# Substitutions in a minibinder against a Stenotrophomonas DUF1870 protein

The target is a DUF1870 domain-containing protein from Stenotrophomonas.

Target sequence: MNSKELQAARKLLMLEASEAAEFIGNVSVRSWQYWETGQRTIPADVIDRIGDLLRMRRDMIGAIDSAAPSGQLQLRYFSSLGEFRSAHADGTVLGWRLHQSAVAHFVGGGRAELA

Starting binder: QDEVLEKFVKKFARFLKSNPGEEEEEEDSDSDSESGIFTEAAFLAAVKFYHSVKKALLSGNASSEILEKFEKLIGKIILSYFLV

Here is the predicted structure of the unmutated complex.
């Protein structure tokens, strides 16, 4: 995974650079930005964590595709962590963003109406 | 085989609605409610389990019919996490 792929993956996961820095990298946002600009080598454990999140995203999308009828879906979308935690008390930033990212797939495909 | 699979999925769904740190056999008192509260931890465990089922299907070493039914049932549990 190169620097451009790291940035693309972060945006696909709907993470702010500050969120990715804190919850994936355990670094400052400045250090994270050095990885995305190619000014520093991306640590192998960061690459592995991003890969795991991308795999979880794909599995969520695949499960929804497999279980849902064809046509429009009525999906929950949580605009904030606070809203997410009102439904899932133990919700984390990464879990919330994964939820958003999976939902965004169906929005982009023209298959989702959000509530 | 279908009965065994349905019992396992029902037990798993009950696990997802309870604390994932404890596994206990319960009456059907909470299974038909409008919804239990999904914890994020339980949901992510379901996604990991779904991944394991898909991986077994792709390997071709297990009965595809049984695994496809299992994938579908777990997929419905995962879908319910996203539905309005």
């Amino acid at each position: 995974m190169n620097s451009k792929e790291l940035q693309a993956a972060r945006k696909l996961l709907m993470l702010e650079a500050s969120e990715a820095a804190e919850f994936i990298g355990n670094v400052s946002v400045r250090s994270w930005q050095y990885w995305e600009t190619g000014q520093r080598t991306i640590p192998a454990d960061v690459i592995d964590r991003i890969g795991d999140l991308l795999r979880m995203r794909r599995d969520m999308i695949g499960a929804i595709d497999s279980a849902a009828p064809s046509g429009q879906l009525q999906l929950r979308y949580f605009s904030s962590l606070g809203e997410f935690r009102s439904a899932h008390a133990d919700g984390t930033v990464l879990g919330w963003r994964l939820h958003q990212s999976a939902v965004a797939h169906f929005v982009g495909g023209g298959r989702a109406e959000l509530a | 085989q279908d009965e065994v699979l349905e019992k396992f999925v029902k037990k798993f769904a009950r696990f997802l609605k309870s604390n994932p740190g404890e596994e206990e056999e319960e009456e059907d008192s909470d299974s038909d409610s409008e919804s239990g509260i999904f914890t994020e931890a339980a949901f992510l465990a379901a996604v990991k389990f779904y991944h394991s089922v898909k991986k077994a299907l792709l390997s071709g070493n297990a009965s595809s019919e049984i695994l496809e039914k299992f994938e579908k049932l777990i997929g419905k549990i995962i879908l319910s996490y996203f539905l309005v």

Every structure and binding outcome here comes from prediction, with nothing measured experimentally.

## The binder's third helix and the loop before it

What happens when the binder has glutamine in place of Glu40, tryptophan in place of Tyr50, lysine in place of Leu58 and arginine in place of Lys72?

Predicted affinity is higher, and this variant becomes the incumbent, the design to build on. Gln40 keeps the hydrogen bonds to target Asp90 and Thr92 while removing a negative charge beside that aspartate. The larger ring of Trp50 covers target Gly62 as well as Asp59 and Ala63. Either could explain the gain, though neither is isolated. Binder positions 58 and 72 have little or no contact.

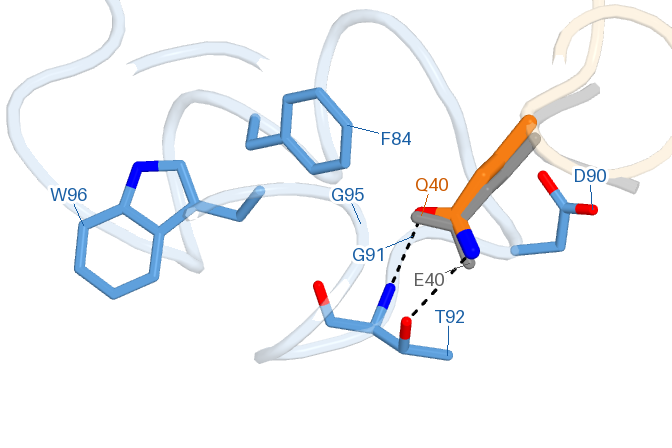
Glutamine (orange) in place of Glu40 (gray), with target residues in blue, including Asp90, Gly91 and Thr92. Dashes in these pictures mark polar contacts in a single prediction; the description keeps to bonds found in a majority of the models.

How does a variant fare with alanine in place of Phe38, asparagine in place of Gln40 and arginine in place of Lys76?

It ranks far worse, and no reliable complex emerges. In the incumbent, Phe38 makes a backbone hydrogen bond to target His88, and Lys76 only grazes target Ala67. Asparagine, shorter than glutamine, may fail to reach target Thr92, but the cause is uncertain.

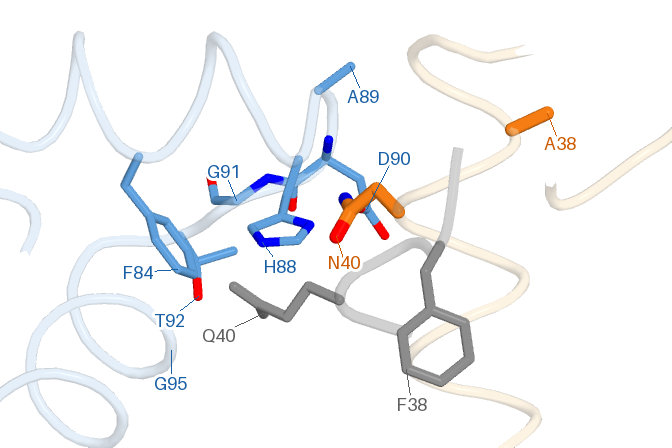
Asparagine in place of Gln40 and alanine in place of Phe38, overlaid on the incumbent's pose near target His88, Asp90 and Thr92.

What follows from methionine in place of Phe38, tyrosine in place of Val47, asparagine in place of Gly75 and isoleucine in place of Leu83?

The predicted effect is strongly negative. Val47 rests against target Met60, whereas Tyr47 lies against target Met56 and hydrogen-bonds to Asp59. Binder His51 loses its own bond to that aspartate, and Trp50 leaves target Gly62, suggesting that the bulky tyrosine disturbs its neighbours. Met38 keeps the backbone bond, Asn75 stays marginal, and Ile83 meets target Leu75.

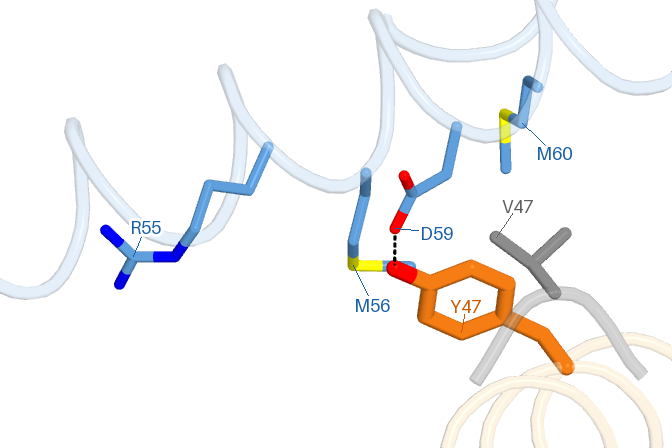
Tyrosine in place of Val47, with target Arg55, Met56, Asp59 and Met60.

What about methionine in place of Phe38 with alanine in place of Leu83?

Predicted affinity is lower. The backbone bond to target His88 survives, and Ala83, like the leucine, only brushes target residues 74 to 76. Binder Gln40 stops packing against target Asp90, but the contacts do not show which substitution is responsible.

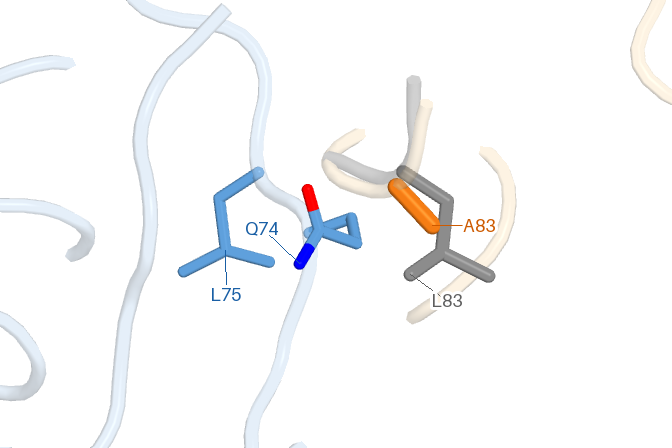
Alanine in place of Leu83, beside target Gln74 and Leu75.

## The hydrophobic centre and its borders

What is the effect of tyrosine in place of Thr39 and serine in place of Phe82?

The pair is expected to hurt greatly, leaving no dependable binding pose. Thr39 makes only slight contact with target Asp90, but Phe82 nestles among target Met60, Ile64, His99, Ala102 and Val103. A small, polar serine would leave this largely nonpolar pocket unfilled, making it the likelier cause.

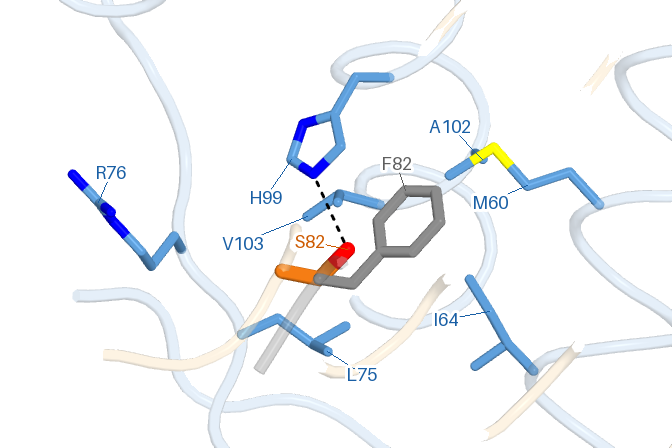
Serine in place of Phe82, among target Met60, Ile64, His99, Ala102 and Val103.

How does the binder respond to leucine in place of Ala41, tyrosine in place of Val47, asparagine in place of His51 and leucine in place of Tyr81?

It ranks far worse and cannot be placed with confidence. All the original residues engage the target: Ala41 bonds through its backbone to Asp90, Val47 touches Met60, His51 bonds to Asp59, and Tyr81 lies against His88 and His99. With so much disturbed, no single substitution can be blamed.

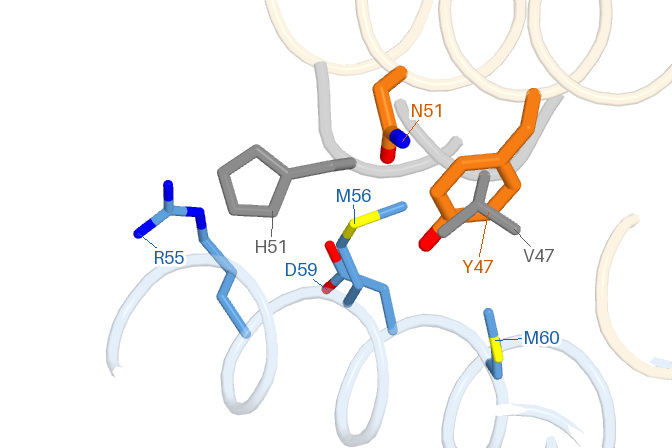
Tyrosine in place of Val47 and asparagine in place of His51, overlaid on the incumbent's pose near target Arg55, Asp59 and Met60.

What results from leucine in place of Phe38 and phenylalanine in place of Leu79?

The predicted effect is negative. Leu38 preserves the backbone bond to target His88, while Phe79 keeps target Ile64 and Ala67 and adds Ala68. These contacts do not explain the decline, and touching more of the target evidently need not improve a design.

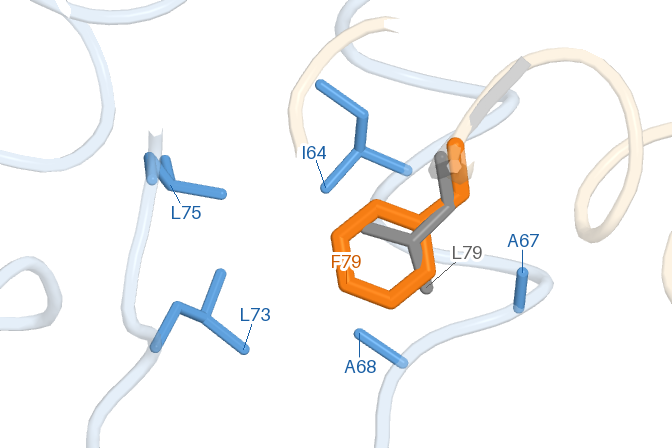
Phenylalanine in place of Leu79, with target Ile64, Ala67 and Ala68.

What if phenylalanine in place of Leu79 comes with threonine in place of Phe38, isoleucine in place of Thr39 and tyrosine in place of Phe43?

Predicted affinity is much lower, with no trustworthy pose. The new residues may reshape the loop beside target His88 and Asp90, or the hydroxyl of Tyr43 may sit poorly where phenylalanine meets target Met60. Both ideas are conjecture.

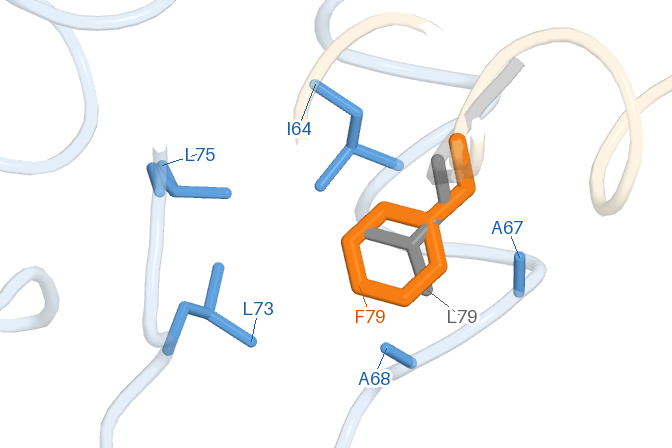
Phenylalanine in place of Leu79, with target Ile64, Ala67, Leu73 and Leu75.

## The polar rim and the binder's C-terminal end

How does the design rank with methionine in place of Phe38, glutamate in place of Lys55 and lysine in place of Glu71?

It ranks better, and all three substitutions pass into the incumbent. Met38 retains the backbone bond to target His88. Position 55 has no stable contact before or after, and position 71 gives up a faint one with target Ser66. However, binder Lys54 gains a salt bridge to target Asp59. Since Met38 also appears in variants that rank worse, the charge reversals may be helping indirectly.

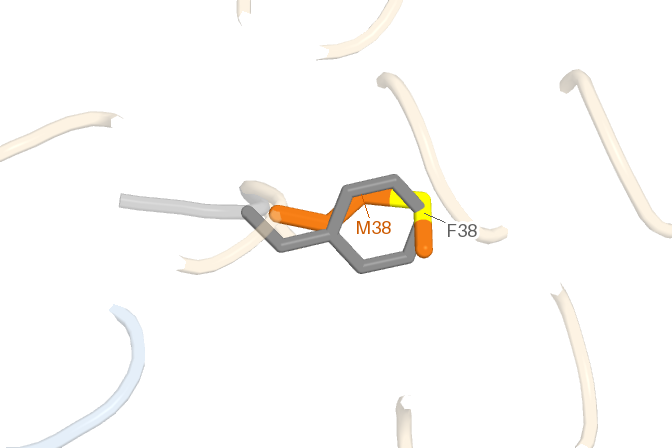
Methionine in place of Phe38, with no target residue near enough to be drawn.

What comes of tyrosine in place of Lys76, tryptophan in place of Phe82 and phenylalanine in place of Val84?

They are expected to hurt severely, and the pose becomes uncertain. Lys76 is peripheral, but Phe82 and Val84 pair backbone to backbone with target Arg76 and Gln74, respectively, while packing their side chains against the target. Larger rings could crowd the pocket and pull the binder off this strand.

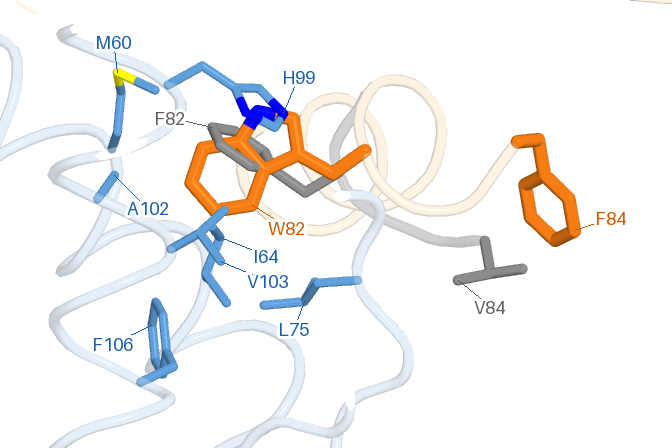
Tryptophan in place of Phe82 and phenylalanine in place of Val84, with target Met60, Ile64, Leu75 and Phe106.

What happens with tyrosine in place of Met38, phenylalanine in place of Gln40, and tyrosine in place of both Phe43 and Leu79?

This variant ranks far worse. Phe40 reaches target Phe84 and Gly95 but forfeits glutamine's hydrogen bonds to Thr92, and Tyr38 loses the bond to target His88. Tyr43 still meets target Met60, and Tyr79 extends to target Pro69, while binder Val84 loses its backbone bond to target Gln74. The added packing apparently cannot repay the lost hydrogen bonds.

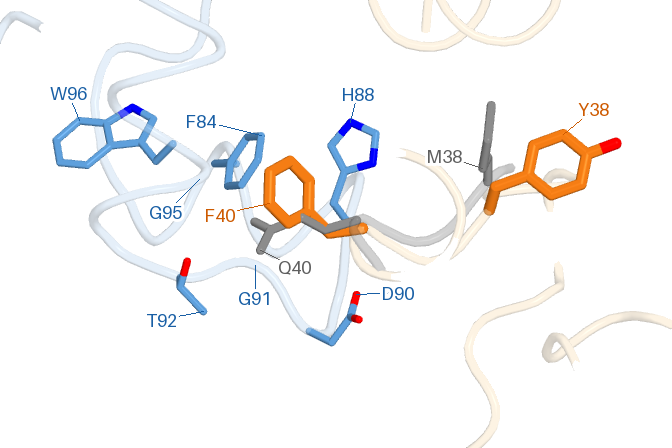
Phenylalanine in place of Gln40 and tyrosine in place of Met38, with target Phe84, His88, Asp90 and Thr92.

Where does a variant stand with methionine in place of Gly75 and tryptophan in place of Val84?

Its predicted affinity is much lower. Met75 settles against target Ala63 and Ser66, where glycine makes little contact, while binder Trp50 leaves target Gly62. Trp84 still hydrogen-bonds to target Gln74, but valine's backbone pairing and its contact with target Leu75 disappear. Excess bulk at either site could be responsible.

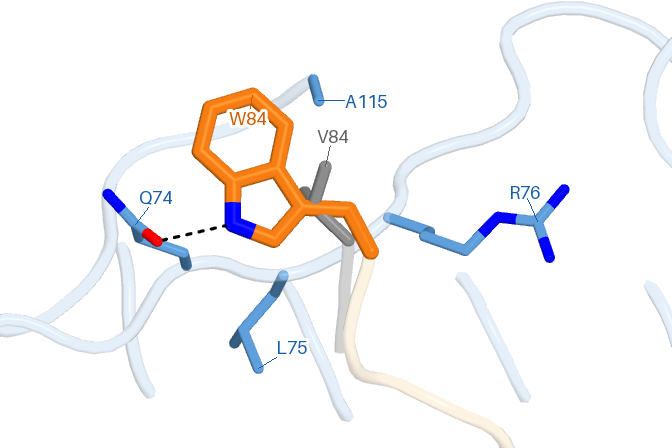
Tryptophan in place of Val84, with target Gln74, Leu75, Arg76 and Ala115.

## Around target Met56, Asp59 and Met60

What do lysine in place of Leu44, histidine in place of Tyr81 and tryptophan in place of Phe82 do together?

Their predicted effect is strongly negative, with no credible pose. Leu44 only skims target Met60, whereas Tyr81 lies against the target histidines and Phe82 fills the pocket. Both variants carrying Trp82 lose the pose, which suggests a size limit without isolating it.

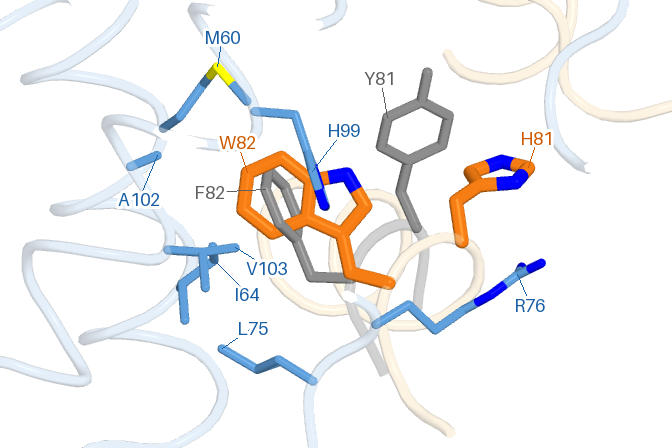
Tryptophan in place of Phe82 and histidine in place of Tyr81, with target Met60, Ile64, His99 and Val103.

What changes with glutamate in place of Ser31, valine in place of Phe43, serine in place of Lys54 and valine in place of Ile77?

Predicted affinity is about the same, so the incumbent stays. Val43 loses contact with target Met60, and Ser54 gives up the salt bridge to target Asp59. Positions 31 and 77 remain off the interface. Binder Tyr81 gains contact with target Phe84 and a backbone bond to His99, so the losses may be either minor or compensated.

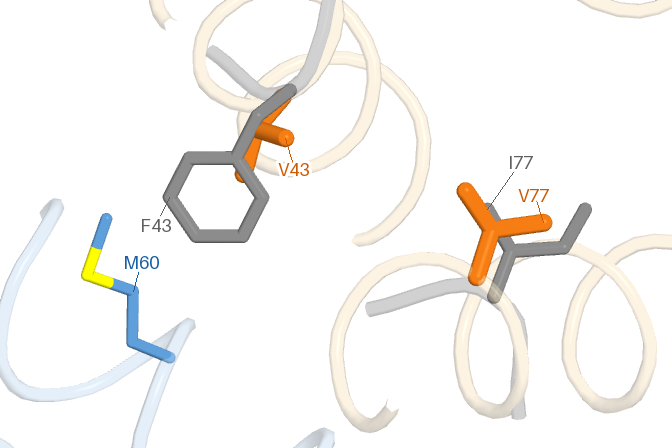
Valine in place of both Phe43 and Ile77, with target Met60.

How do leucine in place of Phe43, tryptophan in place of His51 and isoleucine in place of Phe82 fare?

They are expected to hurt greatly, and no convincing complex forms. Position 43 has just tolerated a smaller residue, so suspicion falls on the others. Tryptophan may disrupt the bond from His51 to target Asp59, and branched isoleucine may fill the pocket less well than a flat ring.

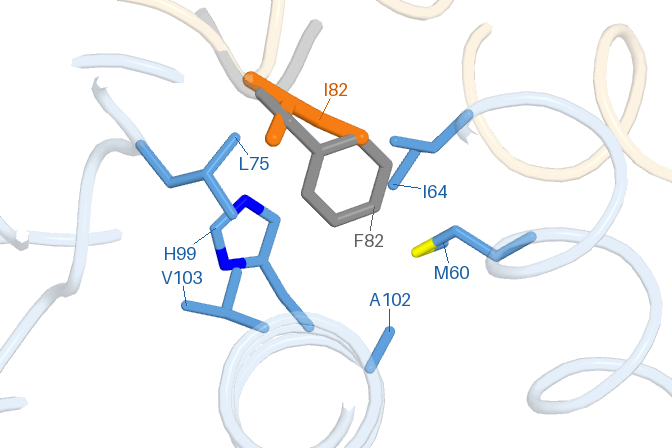
Isoleucine in place of Phe82, among target Met60, Ile64, His99, Ala102 and Val103.

What is the outcome of glutamate in place of Leu44 and glycine in place of Val53?

Predicted affinity is higher, and both substitutions are kept. Leu44 is only loosely near target Met60, whereas Glu44 lies against target Met56, plausibly through its methylene groups. Position 53 has no stable contact either way. Binder Val47 adds target Met56 and Asp59, and binder Thr39 closes on target Asp90. The Lys54 salt bridge disappears, as does packing on target Gly91 and Arg55. The helix may have reseated, though neither substitution can be credited alone.

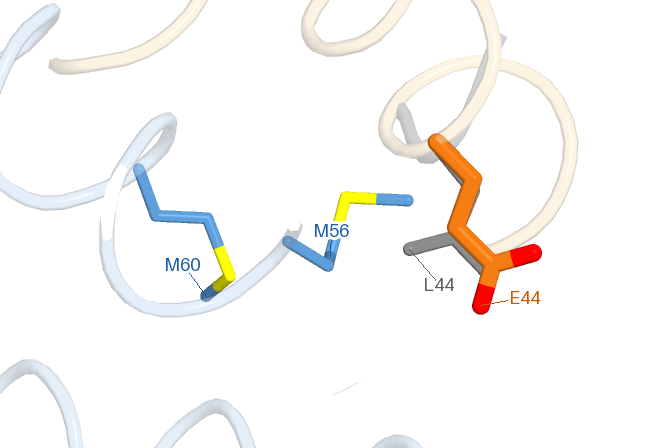
Glutamate in place of Leu44, with target Met56 and Met60.

## The whole interface

This last variant is the overall best and ranks far better than the start. It carries Met38, Gln40, Glu44, Trp50, Gly53, Glu55, Lys58, Lys71 and Arg72, and its interface is predicted with confidence.

Final binder: QDEVLEKFVKKFARFLKSNPGEEEEEEDSDSDSESGIMTQAAFEAAVKFWHSGKEALKSGNASSEILEKFKRLIGKIILSYFLV

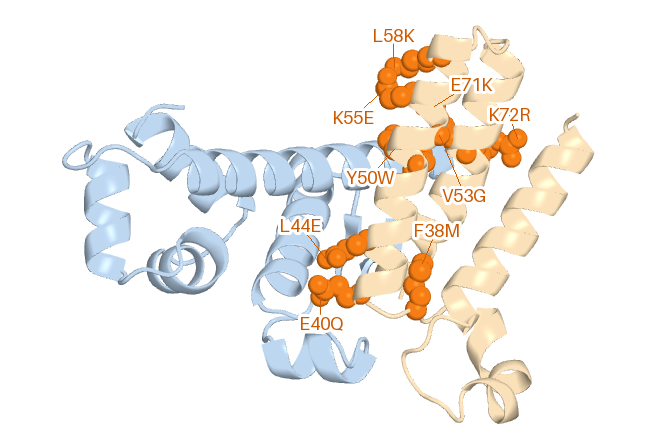
The final complex, with the target pale blue, the binder pale orange and side chains that differ from the start as orange spheres.

The predictions favor a binder with phenylalanine at 82 in the target's hydrophobic pocket, supported by Leu79, Tyr81 and a compact Val84 that pairs with the target strand. Along the target helix bearing Asp59, they favor a small Val47, a broad Trp50 and a hydrogen-bonding His51, with glutamate accepted at 44. At the target loop, they favor a polar side chain long enough to reach Thr92, as binder Gln40 is, together with intact backbone bonds from binder positions 38, 40 and 41.

Binder Phe43 and the Lys54 salt bridge appear more negotiable. Because substitutions come in groups, each preference is an inference, but the predictions disfavor resizing Phe82, placing large rings at 47, 79 or 84, and trading hydrogen bonds for extra bulk.